A protein surface that mixes charged, polar and greasy groups poses a double problem: a binder has to cover the nonpolar parts while compensating the polar groups it takes out of water. The target here, a bacterial archease domain-containing protein, presents such a surface, and the binder is a nanobody (VHH). All structures and outcomes described are computed predictions, and none is an experimental measurement.

Target sequence: MLKYKFLSHPADLKMRVWGKNQKELFINASRGMMAFLYSNCSKAGPLLKKPAKINLKAADIKALTVDWLSELLYLSDAKNICFDRFNFKKITAREIQAEVFGCPAKAQRDIKAVTYHGLEIKQTKTGWQAVILFDI

Starting nanobody: QVQLQESGGGLVQPGGSLRLSCAASGSDFTIRYMGWYRQDPGKGRELVALITSNGKTNYAGSVKGRFTISRDNAKNTVYLEMSSLKPEDTAVYYCNARVLLPSGISQSFWGQGTQVTVSS

The predicted pose of the binder on its target:
């Protein structure tokens, strides 16, 4: 099963994401975003011992998705870390409590923002699917 | 809790200028960044400009060179100076702030929106 795929877009970065459930959808979206930012995230070596903590509340799942990816983007930029492991203590349609782990890395590309433009998140018979646009 | 108060929207002719303001108020919070998004009816919110707590700015390509974001840290207020306005800039403009609450929760807050209309 394909986890994410970058789609054609004239100016920005568009990504389709799949997951068996909401947690896998969010993990796969996070890894897709990190793969664009960092060339060698999964090959950078062992994960740092200390996680970053992410605690979020949002009004609905679209807002939660944008807030989650935006928080990862912010932390990744601030700490120079490519995140690769995601430990969700809580994940609902409106709340996340998580610890995220990654490796030191130097970003090769930039994302200015995670956007609401064309944002789709839905359950399907086989799982979950999303389309996300990043401003680059 | 955090409240965002927007002002400065309105009707302006093409080529004109407006200045939007957004003040964040409430008890005990730390602002990580503030900014402006805009939205046409039936579409998702589009980034216009962001400014971080240390002054780093990001602009959408469609507004770069025409819009300037700035902040007053003492007042927890962000400003958007809009010049050379075009009909395409017509939208509801929303202030956004991402804050760290005393509870350790990082959370986004949004204003109610202010209408900007550019037409003759």
């Amino acid at each position: 099963m394909l986890k994410y795929k970058f789609l054609s877009h004239p100016a920005d970065l568009k990504m389709r994401v799949w997951g068996k459930n909401q947690k896998e959808l969010f993990i796969n979206a996070s890894r897709g975003m990190m793969a664009f930012l960092y060339s060698n995230c999964s090959k950078a070596g062992p994960l740092l011992k200390k996680p970053a903590k992410i605690n979020l509340k949002a009004a609905d799942i679209k807002a939660l998705t944008v807030d989650w990816l935006s928080e990862l983007l912010y932390l990744s930029d601030a700490k120079n870390i490519c995140f690769d492991r995601f430990n969700f203590k809580k994940i609902t349609a409106r709340e996340i409590q998580a610890e995220v782990f990654g490796c030191p890395a130097k970003a090769q590309r930039d994302i200015k923002a995670v956007t609401y433009h064309g944002l789709e998140i839905k359950q399907t018979k086989t799982g979950w699917q999303a389309v996300i646009l990043f401003d680059i | 809790q955090v409240q965002l108060q927007e002002s400065g929207g309105g009707l302006v002719q093409p080529g004109g200028s407006l200045r939007l303001s957004c003040a964040a108020s409430g008890s005990d919070f730390t602002i990580r960044y503030m900014g402006w998004y805009r939205q046409d009816p039936g579409k998702g919110r589009e980034l216009v400009a962001l400014i971080t707590s240390n002054g780093k700015t990001n602009y959408a390509g469609s507004v770069k060179g025409r819009f300037t974001i700035s902040r007053d840290n003492a007042k927890n207020t962000v400003y958007l100076e809009m010049s050379s306005l075009k009909p395409e800039d017509t939208a509801v403009y929303y202030c956004n702030a991402r804050v760290l609450l005393p509870s350790g929760i990082s959370q986004s807050f949004w204003g109610q929106g202010t209408q900007v209309t550019v037409s003759s």

Residues are numbered sequentially along each chain, without an antibody numbering scheme. The site includes a helical stretch bearing target Asp67, Ser70, Glu71 and Tyr74, strand residues such as Asn55, Leu56, Lys57, Lys112 and Asp135, and a loop with Thr115 and Tyr116. Each step is compared with the reference, the best design so far. At first this is the starting nanobody, which cannot be placed on the target with confidence.

Step 1 changes binder Leu50 to Glu in CDR2 and Ile105 to Leu in CDR3, and the design ranks worse. One substitution puts a charge in place of a hydrocarbon, and the other shifts a side-chain branch. Neither design has a reliable pose, so contacts cannot explain the result.

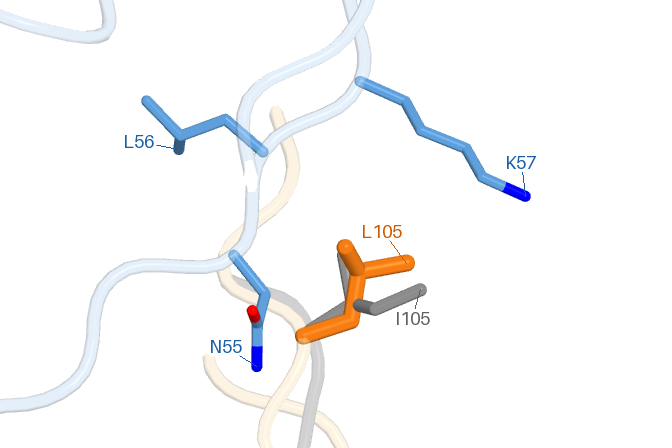
Ile105 to Leu is shown with target Asn55, Leu56 and Lys57, with the old side chain in gray, the new one in orange and target residues in blue. Dashes in these pictures mark polar contacts in a single prediction; the description keeps to bonds found in a majority of the models.

In step 2, Arg32 to Asn in CDR1 and Ser108 to Glu in CDR3 are together predicted to impair binding. Both make the binder more negative, but with its placement still uncertain, no particular interaction can be blamed.

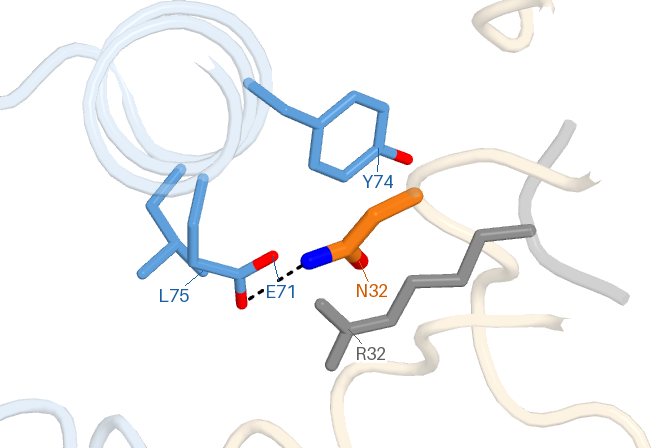
Arg32 to Asn appears with target Glu71, Tyr74 and Leu75.

Step 3 pairs Arg32 to Gly with Tyr59 to Trp in CDR2, and predicted binding is reduced. Glycine makes a backbone more flexible and tryptophan adds bulk, though again there is no dependable interface to interpret. The starting nanobody remains the reference.

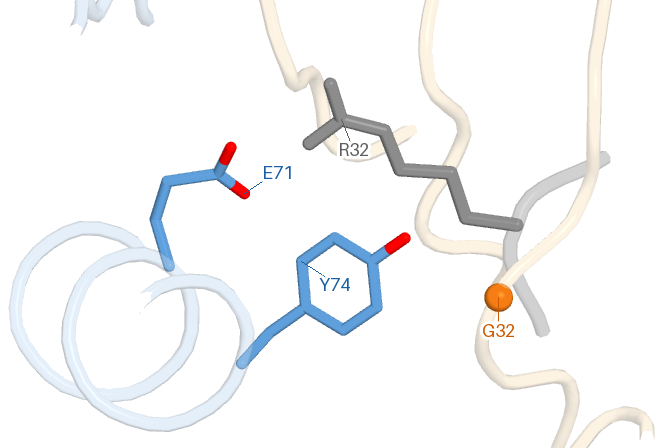
Arg32 to Gly is drawn with target Glu71 and Tyr74.

Step 4 changes Arg98 to Phe and Leu100 to Val, both in CDR3, and the design ranks better. A defined pose now emerges, in which binder Phe98 lies against target Leu56, Asp67, Ser70 and Glu71, while Val100 makes no consistent contact. Arginine might seem the natural partner for those acids, but a flat, nonpolar ring can cover both the leucine and the carbon portions of the polar residues. That is a plausible source of the gain, although the substitutions are not tested separately. Both enter the reference.

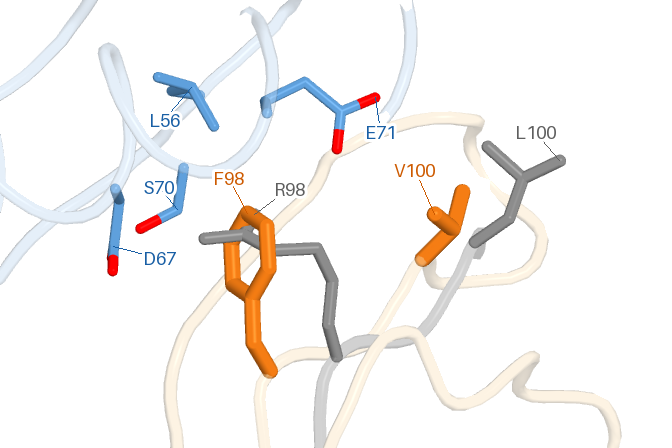
Arg98 to Phe and Leu100 to Val are shown with target Leu56, Asp67, Ser70 and Glu71.

Step 5 combines Arg32 to Ile with Asn58 to Lys in CDR2, and it ranks far worse. In the reference, binder Arg32 forms a salt bridge with target Glu71 and rests against Tyr74. Binder Asn58 contacts target Lys112 and hydrogen-bonds to Asp135. The variant loses its defined pose. Isoleucine cannot form the salt bridge, and the new lysine may be repelled by target Lys112, so either substitution could be responsible.

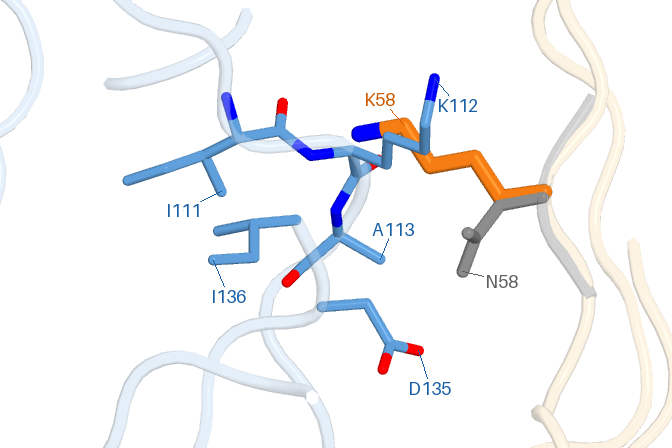
Asn58 to Lys is laid onto the earlier design's pose, with target Lys112, Ala113 and Asp135.

In step 6, Arg32 to Gln and Phe98 to Leu are predicted to be strongly deleterious as a pair. The binder can no longer be placed reliably. Glutamine stays polar but lacks the charge that pairs with target Glu71, while leucine stays nonpolar but lacks the broad face that covers the helix. Keeping only the general polarity of these two positions appears insufficient.

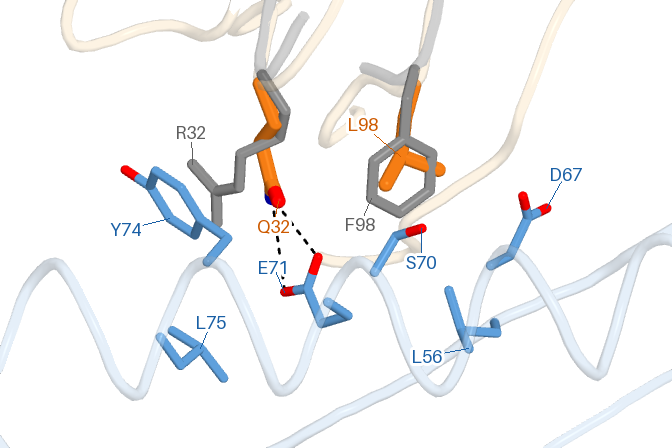
Phe98 to Leu and Arg32 to Gln appear with target Leu56, Asp67, Ser70, Glu71 and Tyr74.

Step 7 alters neighbours in CDR1, Arg32 to Trp and Tyr33 to Thr, and predicted binding is greatly reduced. No trustworthy pose remains. Tryptophan could in principle stack on target Tyr74 but offers Glu71 no countercharge, and threonine may be too short to meet target Ser70 as binder Tyr33 does.

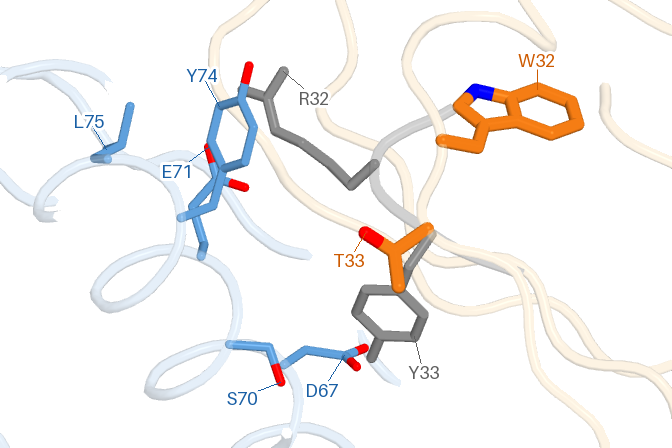
Tyr33 to Thr and Arg32 to Trp are superimposed on the earlier pose, with target Ser70, Glu71 and Tyr74.

Step 8, Asn58 to Tyr alone, is predicted to be about neutral. The tyrosine still lies against target Lys112 and Asp135, but the hydrogen bond to Asp135 disappears, as does a contact between binder framework residue Leu47 and target Thr115. Position 58 thus seems to have room for a ring, whose larger surface may offset those losses. The reference keeps asparagine.

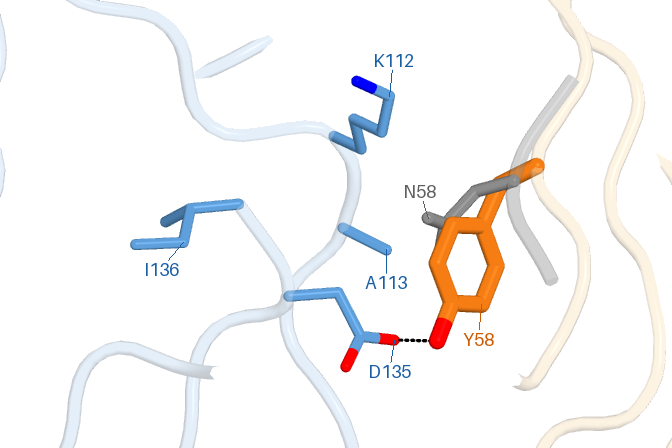
Asn58 to Tyr is shown with target Lys112, Ala113, Asp135 and Ile136.

Step 9 combines Asn58 to His with Ser106 to Thr in CDR3, and it ranks far better. Binder His58 retains the packing against target Lys112 and Asp135 as well as the hydrogen bond to Asp135, as suits a ring that can donate a hydrogen bond. Binder Ser106 pairs backbone to backbone with target Asn55; Thr106 extends that pairing to Lys57 and also touches target Leu56.

Threonine's branched side chain favors an extended backbone, which may help CDR3 line up along the target strand. The new contacts arise at position 106, but the gain belongs to the pair, and it comes despite loss of the contact between binder Leu47 and target Thr115. Both substitutions are carried forward.

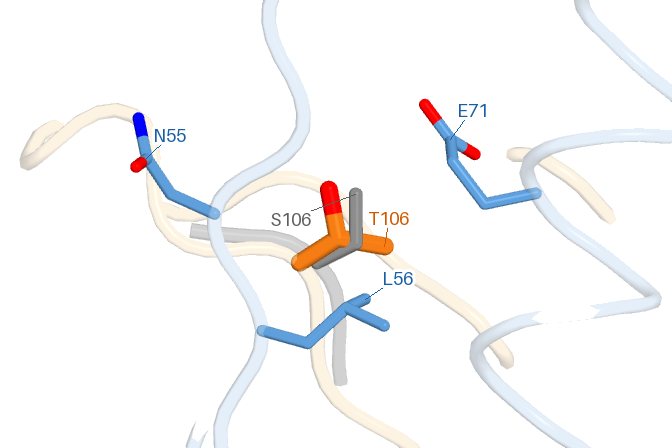
Ser106 to Thr is drawn with target Asn55, Leu56 and Glu71.

Step 10 changes only Arg32 to Leu and is predicted to impair binding severely. The defined pose is lost, and this time position 32 is isolated as the cause. Leucine could offer nonpolar surface to target Tyr74, but it has neither the reach nor the charge to pair with Glu71. Loss of arginine may therefore also contribute to the earlier declines involving this position.

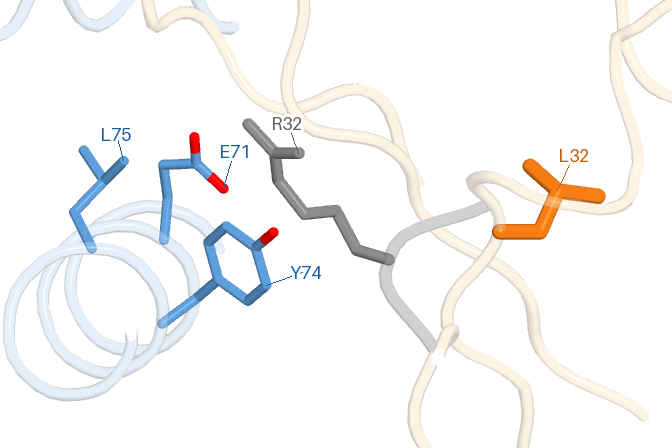
Arg32 to Leu is laid onto the earlier pose, with target Glu71, Tyr74 and Leu75.

With Lys56 to Phe in CDR2 and Thr106 to His, step 11 ranks far worse. In the reference, binder Lys56 only grazes target Asp77, whereas Thr106 runs along target Asn55, Leu56 and Lys57. A bulkier histidine might disturb that strand pairing, but the variant's placement is uncertain and the phenylalanine could also be at fault.

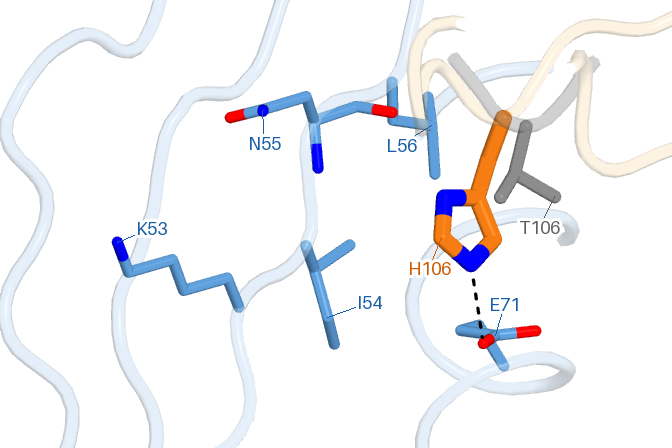
Thr106 to His appears with target Ile54, Asn55, Leu56 and Glu71.

Step 12 makes the substitutions Arg32 to Ile and Phe98 to Arg, and predicted binding is sharply reduced. Both original residues contact target Glu71, so the change in effect moves a positive charge from one neighbour of that acid to another. No reliable pose results, suggesting that arginine at 98 cannot stand in for the original arrangement of salt bridge and ring.

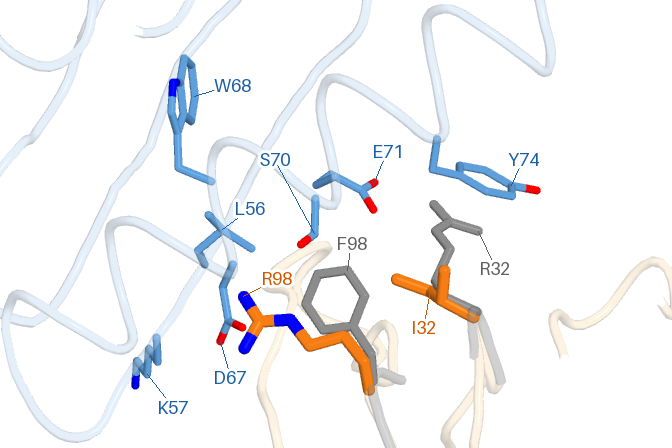
Phe98 to Arg and Arg32 to Ile are overlaid on the earlier pose, with target Asp67, Ser70, Glu71 and Tyr74.

Step 13, Tyr33 to Phe, is predicted to be beneficial. Binder Tyr33 makes only marginal contact with target Ser70 in the reference, whereas Phe33 settles against target Tyr74. The sole chemical difference is a hydroxyl group, and removing it may let the ring fit without the cost of taking a polar group out of water. Phe33 joins the reference.

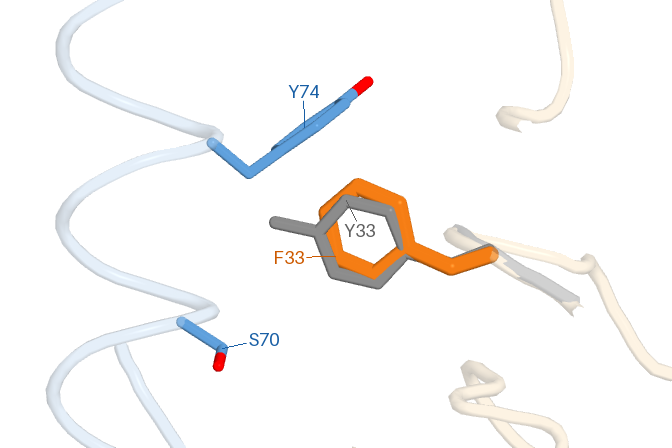
Tyr33 to Phe is shown with target Ser70 and Tyr74.

Step 14 changes Phe98 to Gln, and the design ranks far worse. The reference ring packs against target Asp67, Ser70 and Glu71, which glutamine merely brushes. Binder Ser108 gains a backbone hydrogen bond to target Asp67, but this does not make up the difference. Although this patch is polar, it seems to reward close coverage more than a flexible polar partner.

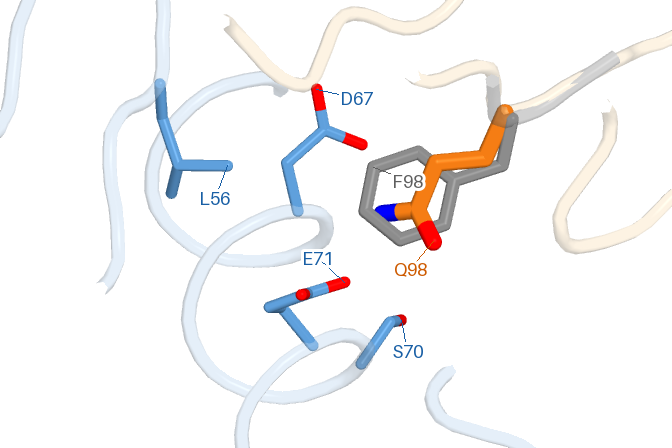
Phe98 to Gln is drawn with target Leu56, Asp67, Ser70 and Glu71.

In step 15, Phe98 to Trp with Ser108 to Gly is predicted to be strongly deleterious. The variant has no well-defined pose. Tryptophan may be too large for the space against the helix, and glycine removes the hydroxyl with which binder Ser108 hydrogen-bonds to target Asp67. Because the two come together, the step does not establish that a larger ring is harmful by itself.

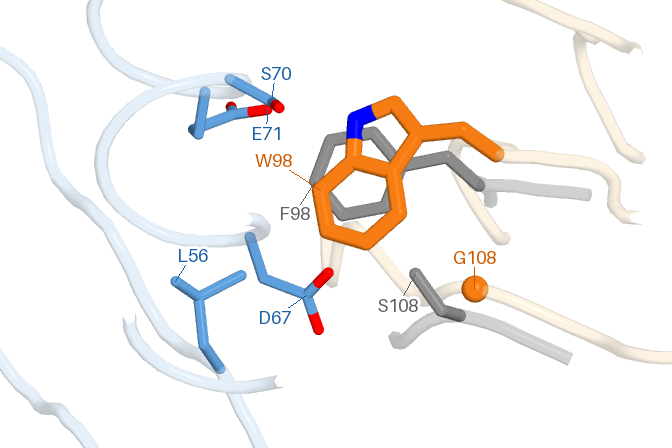
Phe98 to Trp and Ser108 to Gly appear with target Leu56, Asp67, Ser70 and Glu71.

Step 16 is Phe98 to Asn, and predicted binding is greatly reduced. The binder's position becomes uncertain. Asparagine is shorter than glutamine and presumably even less able to cover target Asp67, Ser70 and Glu71, so both single amide substitutions point to the value of the phenyl ring.

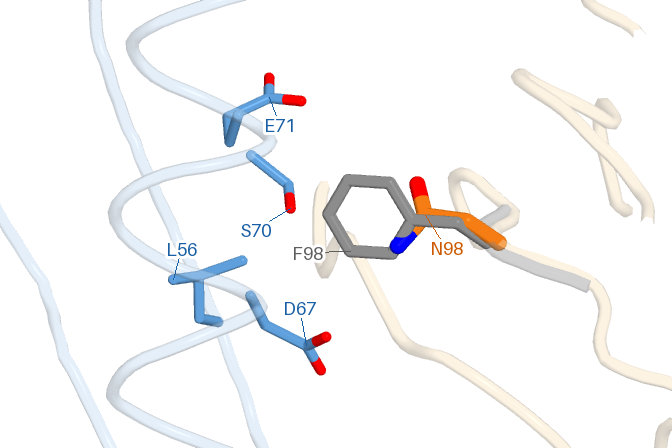
Asn replacing Phe98 is laid onto the earlier pose, with target Leu56, Asp67, Ser70 and Glu71.

Step 17 changes Asp28 to Ile in CDR1 and Thr52 to Ile in CDR2, and predicted binding is improved. Position 28 has no persistent target contact before or after. Thr52 also has none, but Ile52 reaches target Tyr74, and neighbouring binder Ser53 gains a hydrogen bond to the same tyrosine. A larger nonpolar side chain beside a polar one suits tyrosine's ring and hydroxyl. This may explain the gain, although an indirect effect from position 28 cannot be excluded. Both substitutions are kept.

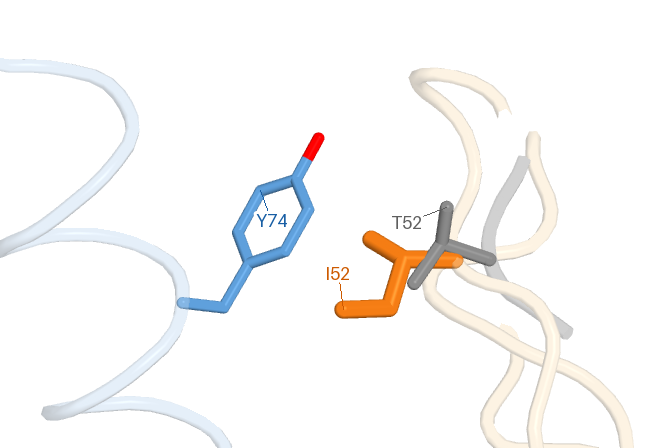
Thr52 to Ile is shown with target Tyr74.

The resulting design is the best overall. It ranks far better than the start and has a confidently predicted interface. It carries Asp28 to Ile, Tyr33 to Phe, Thr52 to Ile, Asn58 to His, Arg98 to Phe, Leu100 to Val and Ser106 to Thr.

Final nanobody: QVQLQESGGGLVQPGGSLRLSCAASGSIFTIRFMGWYRQDPGKGRELVALIISNGKTHYAGSVKGRFTISRDNAKNTVYLEMSSLKPEDTAVYYCNAFVVLPSGITQSFWGQGTQVTVSS

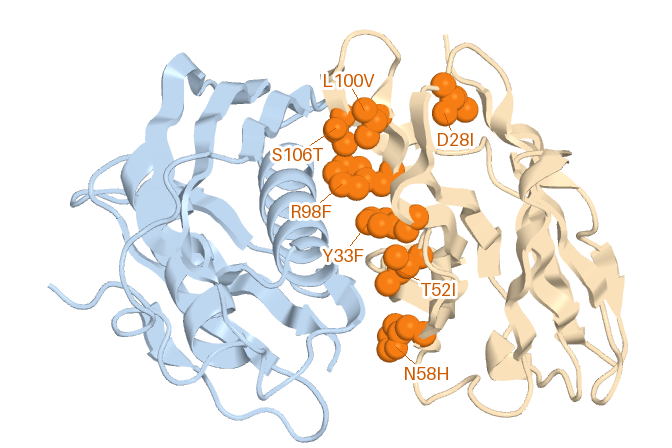
The whole final complex is shown with the target in pale blue, the binder in pale orange and side chains that differ from the start as orange spheres.

Against this target, the predictions favor a binder that meets the helix with both a charge and a ring. The clearest evidence supports binder Arg32, which pairs with target Glu71 and lies against Tyr74, and binder Phe98, which covers target Asp67, Ser70 and Glu71. Phenylalanine is preferred to tyrosine at binder position 33, although its partner shifts from target Tyr74 to Ser70 in the final model. Around these residues, nonpolar Ile52 and polar Ser53 engage target Tyr74, and binder Ser108 hydrogen-bonds to target Asp67.

Beyond the helix, the predictions favor the combination of a compact, branched threonine at binder position 106, along target Asn55 to Lys57, and a hydrogen-bonding histidine at 58, beside target Lys112 and Asp135. Binder Ile105 and Gln107 add packing along the first of these strands, while framework Tyr37 and Trp110 meet target Tyr116 and framework Leu47 again touches target Thr115. None of these supporting positions is tested alone.

The main things to avoid are removing the arginine at 32 and exchanging the ring at 98 for a polar side chain, however polar the facing surface looks. Lysine at 58, histidine at 106, glycine at 108, and leucine or tryptophan at 98 also warrant caution, though each is seen only alongside another substitution.